Client: One residue stands out on this exonuclease: a tryptophan that a binder can reach, with a methionine right beside it. Here are the sequences.

Target, exonuclease: MEVMLDLESMGVGNDPALIQIAAIAFNPLTGEELSSFDEKIDLKSSMDSGLKITAGTIKFWMTHESVNQDARNIVMSETGDHGKTGQTLNTVLDKFSKWYKSLDCTGVWGNGAASDNVWLRSAYDAIKQPYPFIFRDDLCLRTLKSIAKQKGYITNFEFVGNQHDGLDDCRYQIKDLIEIKKFLNI

Starting binder, 87 residues: HPLTPEEQAEELRRKQEAMREALAIARRREAKAEALARRGLSTPEQDLAAGVYVSEENERVAQLIRFMMHMDDPKVRKEFVEFVDRL

Structure prediction before any mutation:
């Protein structure tokens, strides 16, 4: 089993404030979905942990043509209103560690690993908890896509679901991974 | 119950002002705490108090972002982008 990550944040760089963690455990030979994780994170709790927000990312969520109102509502659904708190970064990372440890996975894909996997590691570091992956298990879909594109690969299927929905993004990425493996005969 | 457009605009203005004020206070307090720390003069009580104010500021920022992202009004989103650019 391998894992496909999709993280949403209110920032960029190495340590952005996470607002969602989505992941799918899948069969890397077939693309069969075996288990899923999808939790939203209270933005305040990510910021309180020392993770960063950026003006550019705030503007992205507000104005980018790929972001519809459902995506905005969903990604902020666990950010608490005044006098109420949402689900904290600590709670979600504990849940994620337990979910991952309940699986027998040997690879963790990010799109790219220099974003998703680094962002997740920075979040664990921020709460002073161990990163649940063996660091050699980090894999990069963006790199694989770049190689496939250079050899003439063209994505020949459409996005299903809502763009920026964490699980729908994961499913799109898994299908792309499997089709790239077929194209490259690997 | 849903807010009218006028109520939404007023709530936006209040949240923006609260965020601006909170950030100004935070910057001033962080500078003071850092100056004391460089001299080895900060106390545990001062360090704890600085952390409390940072958390309160983060709450106001997160609440404004939440409010803006839940509004389905392009004019309000554009106004918020202009506000963010001035921070």
């Amino acid at each position: 089993m391998e894992v496909m990550l999709d993280l949403e944040s209110m920032g960029v760089g190495n340590d952005p404030a996470l607002i969602q963690i989505a992941a799918i455990a899948f069969n890397p030979l077939t693309g069969e979905e075996l288990s899923s994780f999808d939790e939203k994170i209270d933005l305040k709790s990510s910021m309180d942990s020392g993770l960063k927000i950026t003006a550019g990312t705030i503007k992205f969520w507000m104005t980018h043509e790929s972001v519809n109102q459902d995506a905005r509502n969903i990604v902020m659904s666990e950010t608490g209103d005044h006098g109420k708190t949402g689900q904290t970064l600590n709670t979600v990372l504990d849940k994620f560690s337990k979910w991952y440890k309940s699986l027998d996975c040997t690879g963790v894909w990010g799109n790219g690993a220099a974003s998703d996997n680094v962002w997740l590691r920075s979040a664990y570091d921020a709460i002073k908890q161990p990163y649940p992956f063996i660091f050699r298990d980090d894999l990069c879909l963006r790199t694989l896509k770049s190689i496939a594109k250079q050899k003439g690969y063209i994505t020949n299927f459409e996005f299903v679901g809502n763009q920026h929905d964490g699980l729908d993004d994961c499913r799109y990425q898994i299908k792309d991974l499997i089709e790239i493996k077929k194209f490259l005969n690997i | 119950h849903p807010l009218t457009p006028e109520e939404q605009a007023e709530e936006l203005r209040r949240k923006q002002e609260a965020m601006r004020e909170a950030l100004a206070i935070a910057r001033r307090r962080e500078a003071k705490a850092e100056a004391l720390a460089r001299r080895g003069l900060s106390t545990p009580e001062q360090d704890l108090a600085a952390g409390v104010y940072v958390s309160e500021e983060n709450e106001r920022v997160a609440q404004l972002i939440r409010f803006m992202m839940h509004m389905d009004d392009p004019k309000v989103r554009k106004e918020f982008v202009e506000f963010v650019d001035r921070l």

How does the starting design meet that site?

Consultant: Its helix 3 crosses the target's Trp61 and Met62, with the binder's Met69 packing on both. Farther along that helix, polar residues face the target's Lys44 and Asp48, while helix 4 covers Met62 and Lys59. All of this is computed, not measured: the structures are modelled, and binding is judged by a model's score for the interface.

Client: Take a first mutant with three changes: asparagine 58 to phenylalanine and arginine 66 to asparagine in helix 3, and arginine 77 to methionine in helix 4. Asn58 hydrogen-bonds to the target's Asp48, Arg66 packs on Thr79, and Arg77 hydrogen-bonds to Gln69 close to the like-charged Arg72.

Consultant: It is a far poorer predicted binder, so the start remains the best design so far. The model settles on no reliable pose, so new contacts can't be read. Phenylalanine and methionine side chains cannot hydrogen-bond as the old ones do, which may contribute, but the three changes can't be separated.

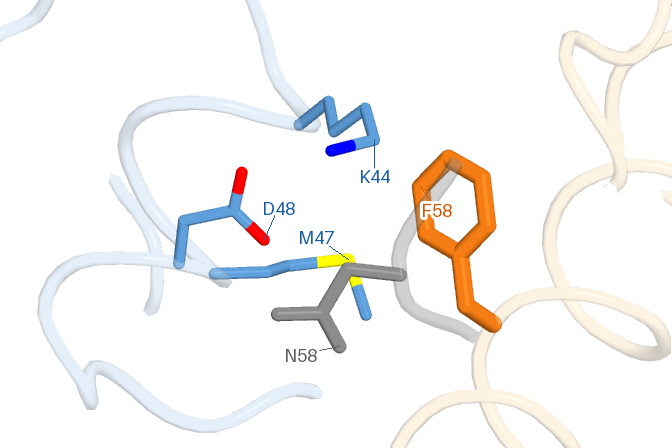
Binder asparagine 58 to phenylalanine, old side chain gray and new one orange, with the target's Lys44, Met47 and Asp48 in blue. Each close-up shows one of several predicted models, with close polar atoms joined by dashes; the description keeps to bonds found in a majority of the models.

Client: What about valine 61 to tyrosine, methionine 68 to aspartate and methionine 69 to leucine, all in helix 3? Val61 packs on the target's Met47, Met68 on Met62, and Met69 on Trp61, Met62, Arg72 and Met76.

Consultant: Predicted affinity falls steeply, and the start stays in place. Again the pose is too uncertain to interpret. A charged aspartate probably suits greasy Met62 badly, though the blame could lie with any of the three.

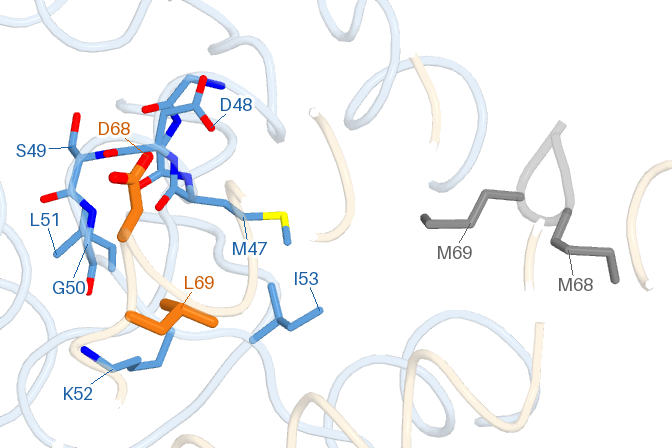
Methionine 68 to aspartate and methionine 69 to leucine, laid onto the earlier pose, near target residues 45 to 53.

Client: Next, valine 54 to alanine in a loop, glutamine 63 to lysine in helix 3, and aspartate 85 to asparagine in helix 4. Only Asp85 has a steady contact, a salt bridge with the target's Lys59.

Consultant: This mutant is predicted to be strongly deleterious, and the start is kept. No dependable pose emerges. Asparagine has no charge to offer Lys59, a possible factor, but the other two changes may matter as well.

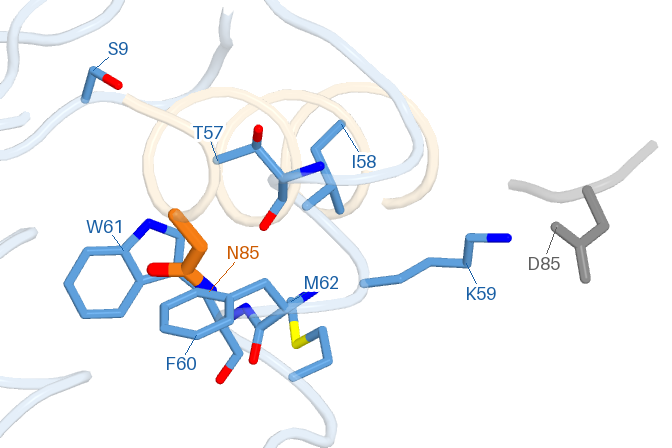
Aspartate 85 to asparagine, laid onto the earlier pose, with target residues including Lys59 and Met62.

Client: Now alanine 33 to arginine in helix 1, leucine 48 to isoleucine in helix 2, and leucine 87 to glutamine at the tail. None of the old residues holds a steady contact.

Consultant: Predicted binding is improved, and all three changes carry forward in the new best design so far. The binder's Ile48 now packs on the target's Asp48; Arg33 and Gln87 still touch nothing steadily. Nearby, Ala49 reaches Asn90 and Tyr53 gains a backbone hydrogen bond to Lys44, while Ser55 loses its bonds to Lys44 and Asp48. With gains and losses mixed, the contacts don't show which change helps.

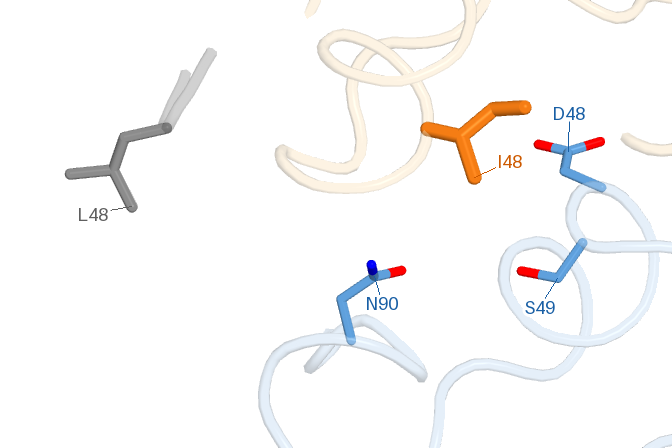
Leucine 48 to isoleucine, the old binder laid onto the new pose, with the target's Asp48, Ser49 and Asn90.

Client: From there, try glutamate 45 to alanine in helix 2, aspartate 72 to asparagine in the loop before helix 4, and arginine 77 to histidine. Glu45 forms a salt bridge with the target's Lys128, Asp72 packs on Gln69, and Arg77 keeps its earlier contacts.

Consultant: The combination is expected to reduce affinity greatly, so it is dropped. The pose shifts. Ala45 loses Lys128, having no charge to pair with it; Asn72 still packs on Gln69; His77 keeps Met62 and Arg72 but not the hydrogen bond to Gln69. No single change can be held responsible.

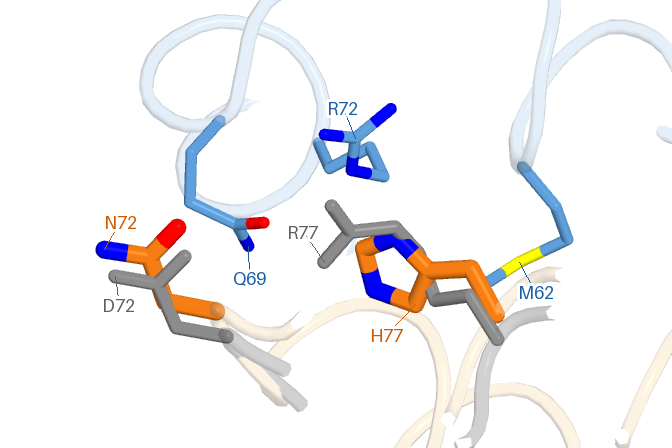
Aspartate 72 to asparagine and arginine 77 to histidine beside the target's Met62, Gln69 and Arg72.

Client: And alanine 62 to serine with arginine 66 to lysine, both in helix 3, plus aspartate 72 to asparagine? Ala62 packs on the target's Leu43 and Lys44, Arg66 hydrogen-bonds to the backbone of Met76, and Asp72 packs on Gln69.

Consultant: Much poorer predicted binding, and the best design so far is unchanged. Yet Ser62 and Asn72 keep their partners, and Lys66 even gains a salt bridge with Asp42. Serine's added polarity may sit less well against Leu43, but the contacts leave most of the drop unexplained.

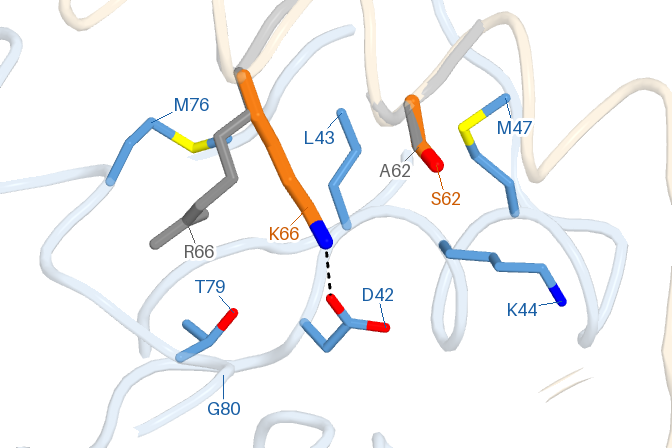
Alanine 62 to serine and arginine 66 to lysine near target residues including Asp42, Leu43 and Met76.

Client: Then aspartate 72 to asparagine alone, where the old residue packs on the target's Gln69?

Consultant: By itself it is predicted to be deleterious, plainly rather than drastically, and is not kept. Asn72 still packs on Gln69. Farther off, Tyr53 loses its backbone bond to Lys44 and Ala49 swaps Asn90 for Lys128. The lost negative charge may matter, but no contact proves it.

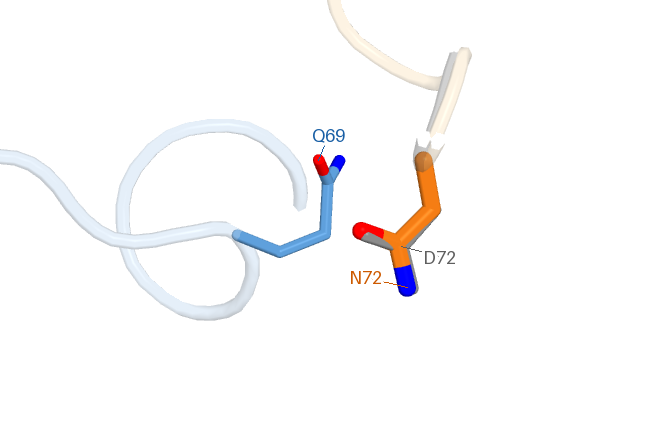
Aspartate 72 to asparagine beside the target's Gln69.

Client: And arginine 77 to histidine alone? The arginine packs on the target's Met62 and Arg72 and hydrogen-bonds to Gln69.

Consultant: Predicted affinity drops sharply from this one change, so arginine stays. The pose is not reliable enough to show new contacts. Histidine is smaller and usually less charged, and may not replace the bond to Gln69.

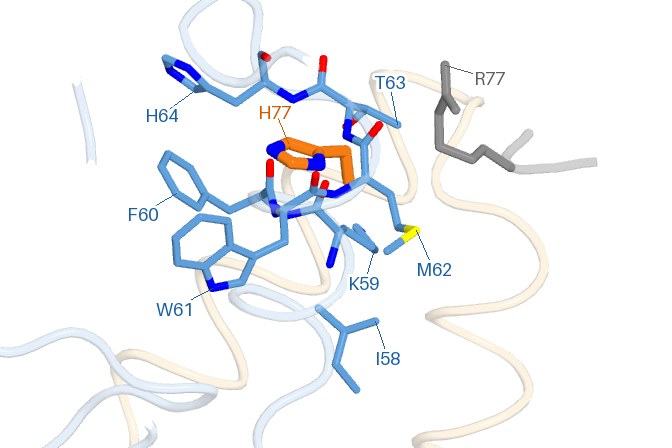
Arginine 77 to histidine, laid onto the earlier pose, near target residues 58 to 64.

Client: What of glutamate 45 to leucine, aspartate 72 to arginine and phenylalanine 80 to tyrosine? Glu45 pairs with the target's Lys128, Asp72 packs on Gln69, and Phe80, in helix 4, packs on Ile58 and Met62.

Consultant: It is a far poorer predicted binder and is set aside, with no trustworthy pose. Leucine cannot form a salt bridge with Lys128, which may be part of the cause; the changes remain entangled.

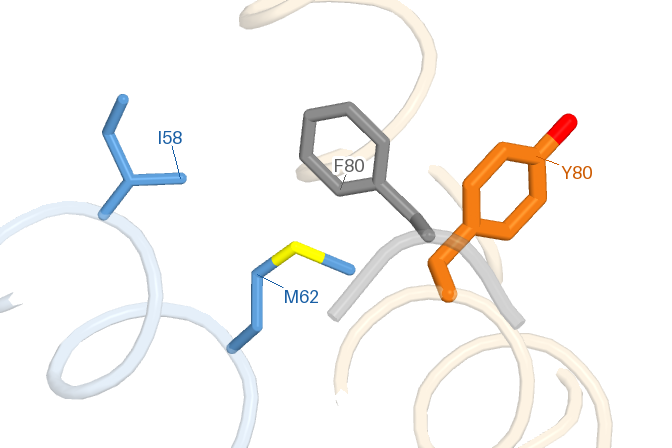
Phenylalanine 80 to tyrosine beside the target's Ile58 and Met62.

Client: Glutamine 63 to glutamate, alone in helix 3? The glutamine has no steady contact.

Consultant: Predicted binding is reduced, and glutamine is retained. Glu63 makes no steady contact either. Elsewhere Asn58 gains a hydrogen bond to the backbone of the target's Met47, while Ala49 and Tyr53 lose contacts. Nothing here explains the result, though an added negative charge is the obvious difference.

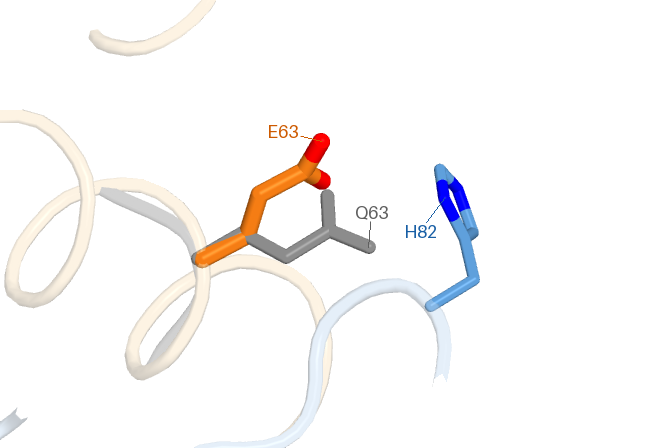
Glutamine 63 to glutamate, with the target's His82.

Client: Valine 54 to proline, in the loop leading into helix 3? This valine, too, lacks a steady contact.

Consultant: Predicted affinity rises by a large margin, and this becomes the best design so far. Pro54 itself touches nothing steadily, but the pose shifts: helix 1 comes into play, with Met19 packing on the target's Ile58 and Met62, and Leu23 on Ala55. Contacts from Ile48 to Asp48, Ala49 to Asn90 and the Tyr53 backbone to Lys44 are lost. Proline restricts the backbone, which may favor this arrangement.

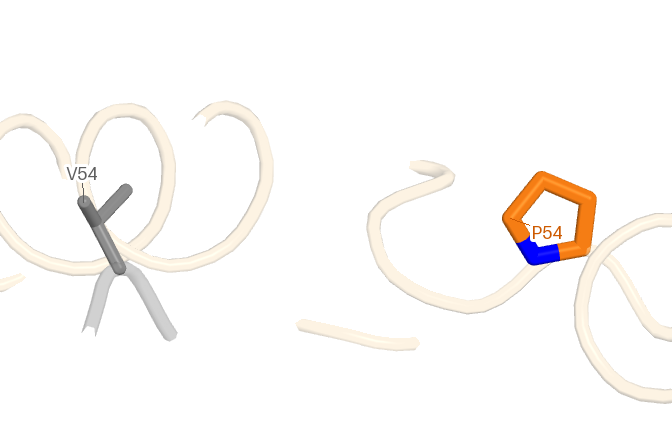
Valine 54 to proline, the old binder laid onto the new pose, with no target residue close enough to draw.

Client: On that design, tyrosine 53 to valine, valine 61 to threonine and arginine 66 to asparagine? Tyr53 packs on the target's Gly50, Val61 on Met47 and Ile53, and Arg66 on Met76.

Consultant: The trio is predicted to be highly deleterious and goes no further. Val53 gains a backbone bond with Asp48, and Asn66 holds Met76 and adds Thr79, but Thr61 keeps only Met47. The pose shifts and helix 1 loses its new packing. Threonine's polarity may suit Ile53 less, though the effects can't be split.

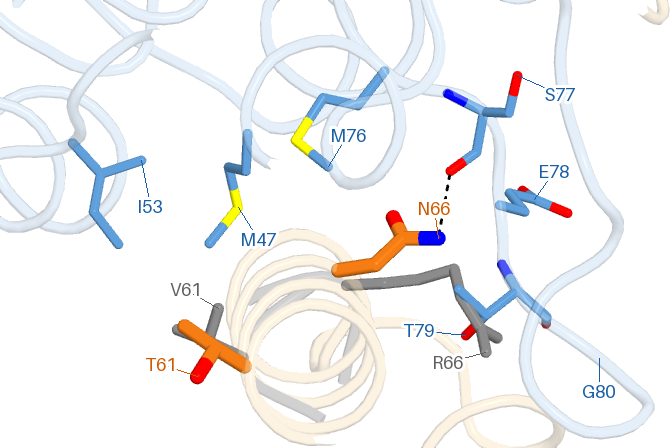
Valine 61 to threonine and arginine 66 to asparagine near target residues including Met47, Ile53 and Met76.

Client: Isoleucine 65 to leucine in helix 3, with valine 84 to alanine and aspartate 85 to asparagine in helix 4? Ile65 packs on the target's Met10 and Ile58, Val84 on Lys59 and Thr63, and Asp85 now merely grazes Thr63.

Consultant: Predicted binding is severely reduced, and the mutant is rejected without a dependable pose. Alanine is smaller than valine and may cover Lys59 and Thr63 less well, but that is only one candidate.

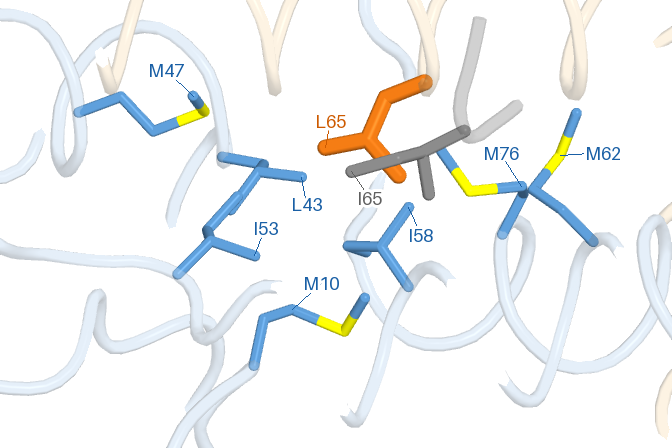
Isoleucine 65 to leucine near target residues including Met10, Met47 and Ile58.

Client: Does aspartate 85 to asparagine matter alone, given that slight touch on Thr63?

Consultant: Yes: this change alone is expected to reduce affinity greatly, so aspartate remains. No firm pose is available, and the old contact is too slight to explain the drop. Loss of the negative charge is the likeliest clue.

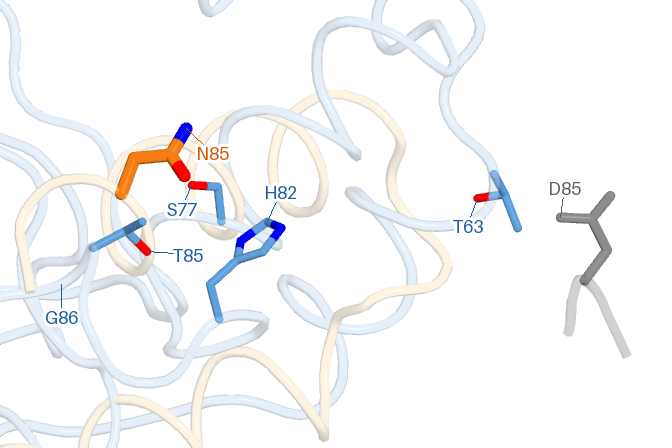
Aspartate 85 to asparagine, laid onto the earlier pose, with target residues including Thr63 and His82.

Client: Methionine 19 to phenylalanine in helix 1, serine 55 to asparagine in helix 3, and phenylalanine 80 to isoleucine in helix 4? Met19 packs on the target's Ile58 and Met62, Ser55 hydrogen-bonds to Lys44 and Asp48, and Phe80 packs on Met62.

Consultant: It is a poorer predicted binder, though not drastically so, and is not adopted. Phe19 trades Met62 for Lys59, Asn55 keeps Asp48 but loses Lys44, and Ile80 still packs on Met62. Arg33 also loses a salt bridge with Asp15. The lost polar contacts may contribute; no one change can be singled out.

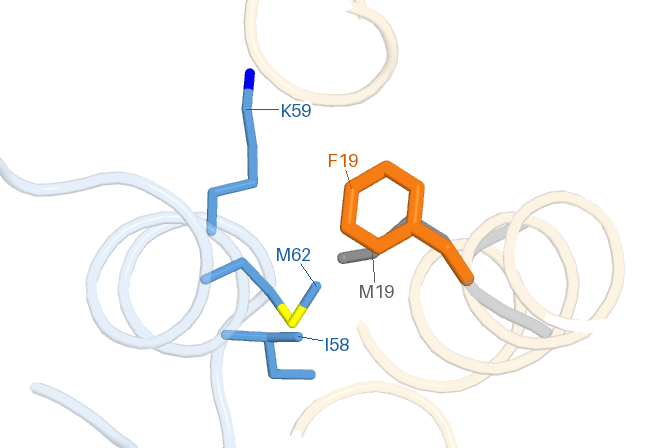
Methionine 19 to phenylalanine beside the target's Ile58, Lys59 and Met62.

Client: Which design is best overall?

Consultant: The one with arginine 33, isoleucine 48, proline 54 and glutamine 87, a far better predicted binder than the start.

Final binder: HPLTPEEQAEELRRKQEAMREALAIARRREAKREALARRGLSTPEQDIAAGVYPSEENERVAQLIRFMMHMDDPKVRKEFVEFVDRQ

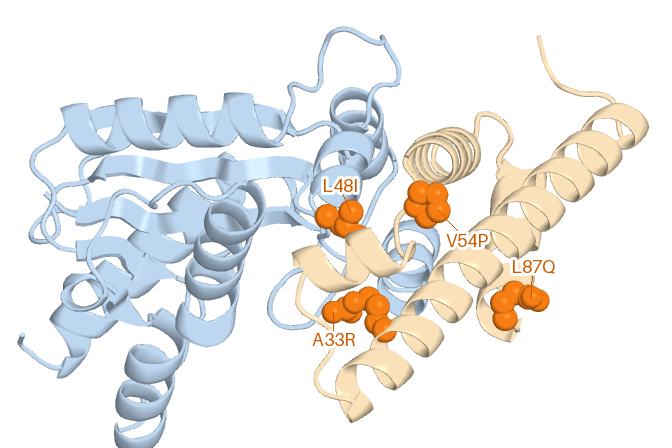
The whole final complex, target pale blue and binder pale orange, with the side chains that differ from the start as orange spheres.

Client: So what does this target want from a binder?

Consultant: The predictions favor a greasy core with polar and charged residues around it. In helix 3, Val61, Ala62, Ile65, Met68 and Met69 lie against the target's Met47, Leu43, Met10, Ile58, Trp61 and Met62; nonpolar side chains fit there. Phe80 and Val84 in helix 4, and Met19 and Leu23 in helix 1, extend that cover. Ser55 and Asn58 call for side chains that hydrogen-bond near Lys44 and Asp48, Glu45 for a negative charge facing Lys128, and Arg33 for a positive one facing Asp15. Substitutions at these contact positions are tried only in groups, so their individual worth stays uncertain.

The single changes teach more firmly. Keep Arg77 and Asp85, whose replacement by histidine and asparagine is strongly deleterious in the predictions, and keep Asp72 and Gln63, where the loss is smaller. Avoid judging a position by its contacts alone: proline 54 touches nothing steadily, yet brings the largest predicted gain.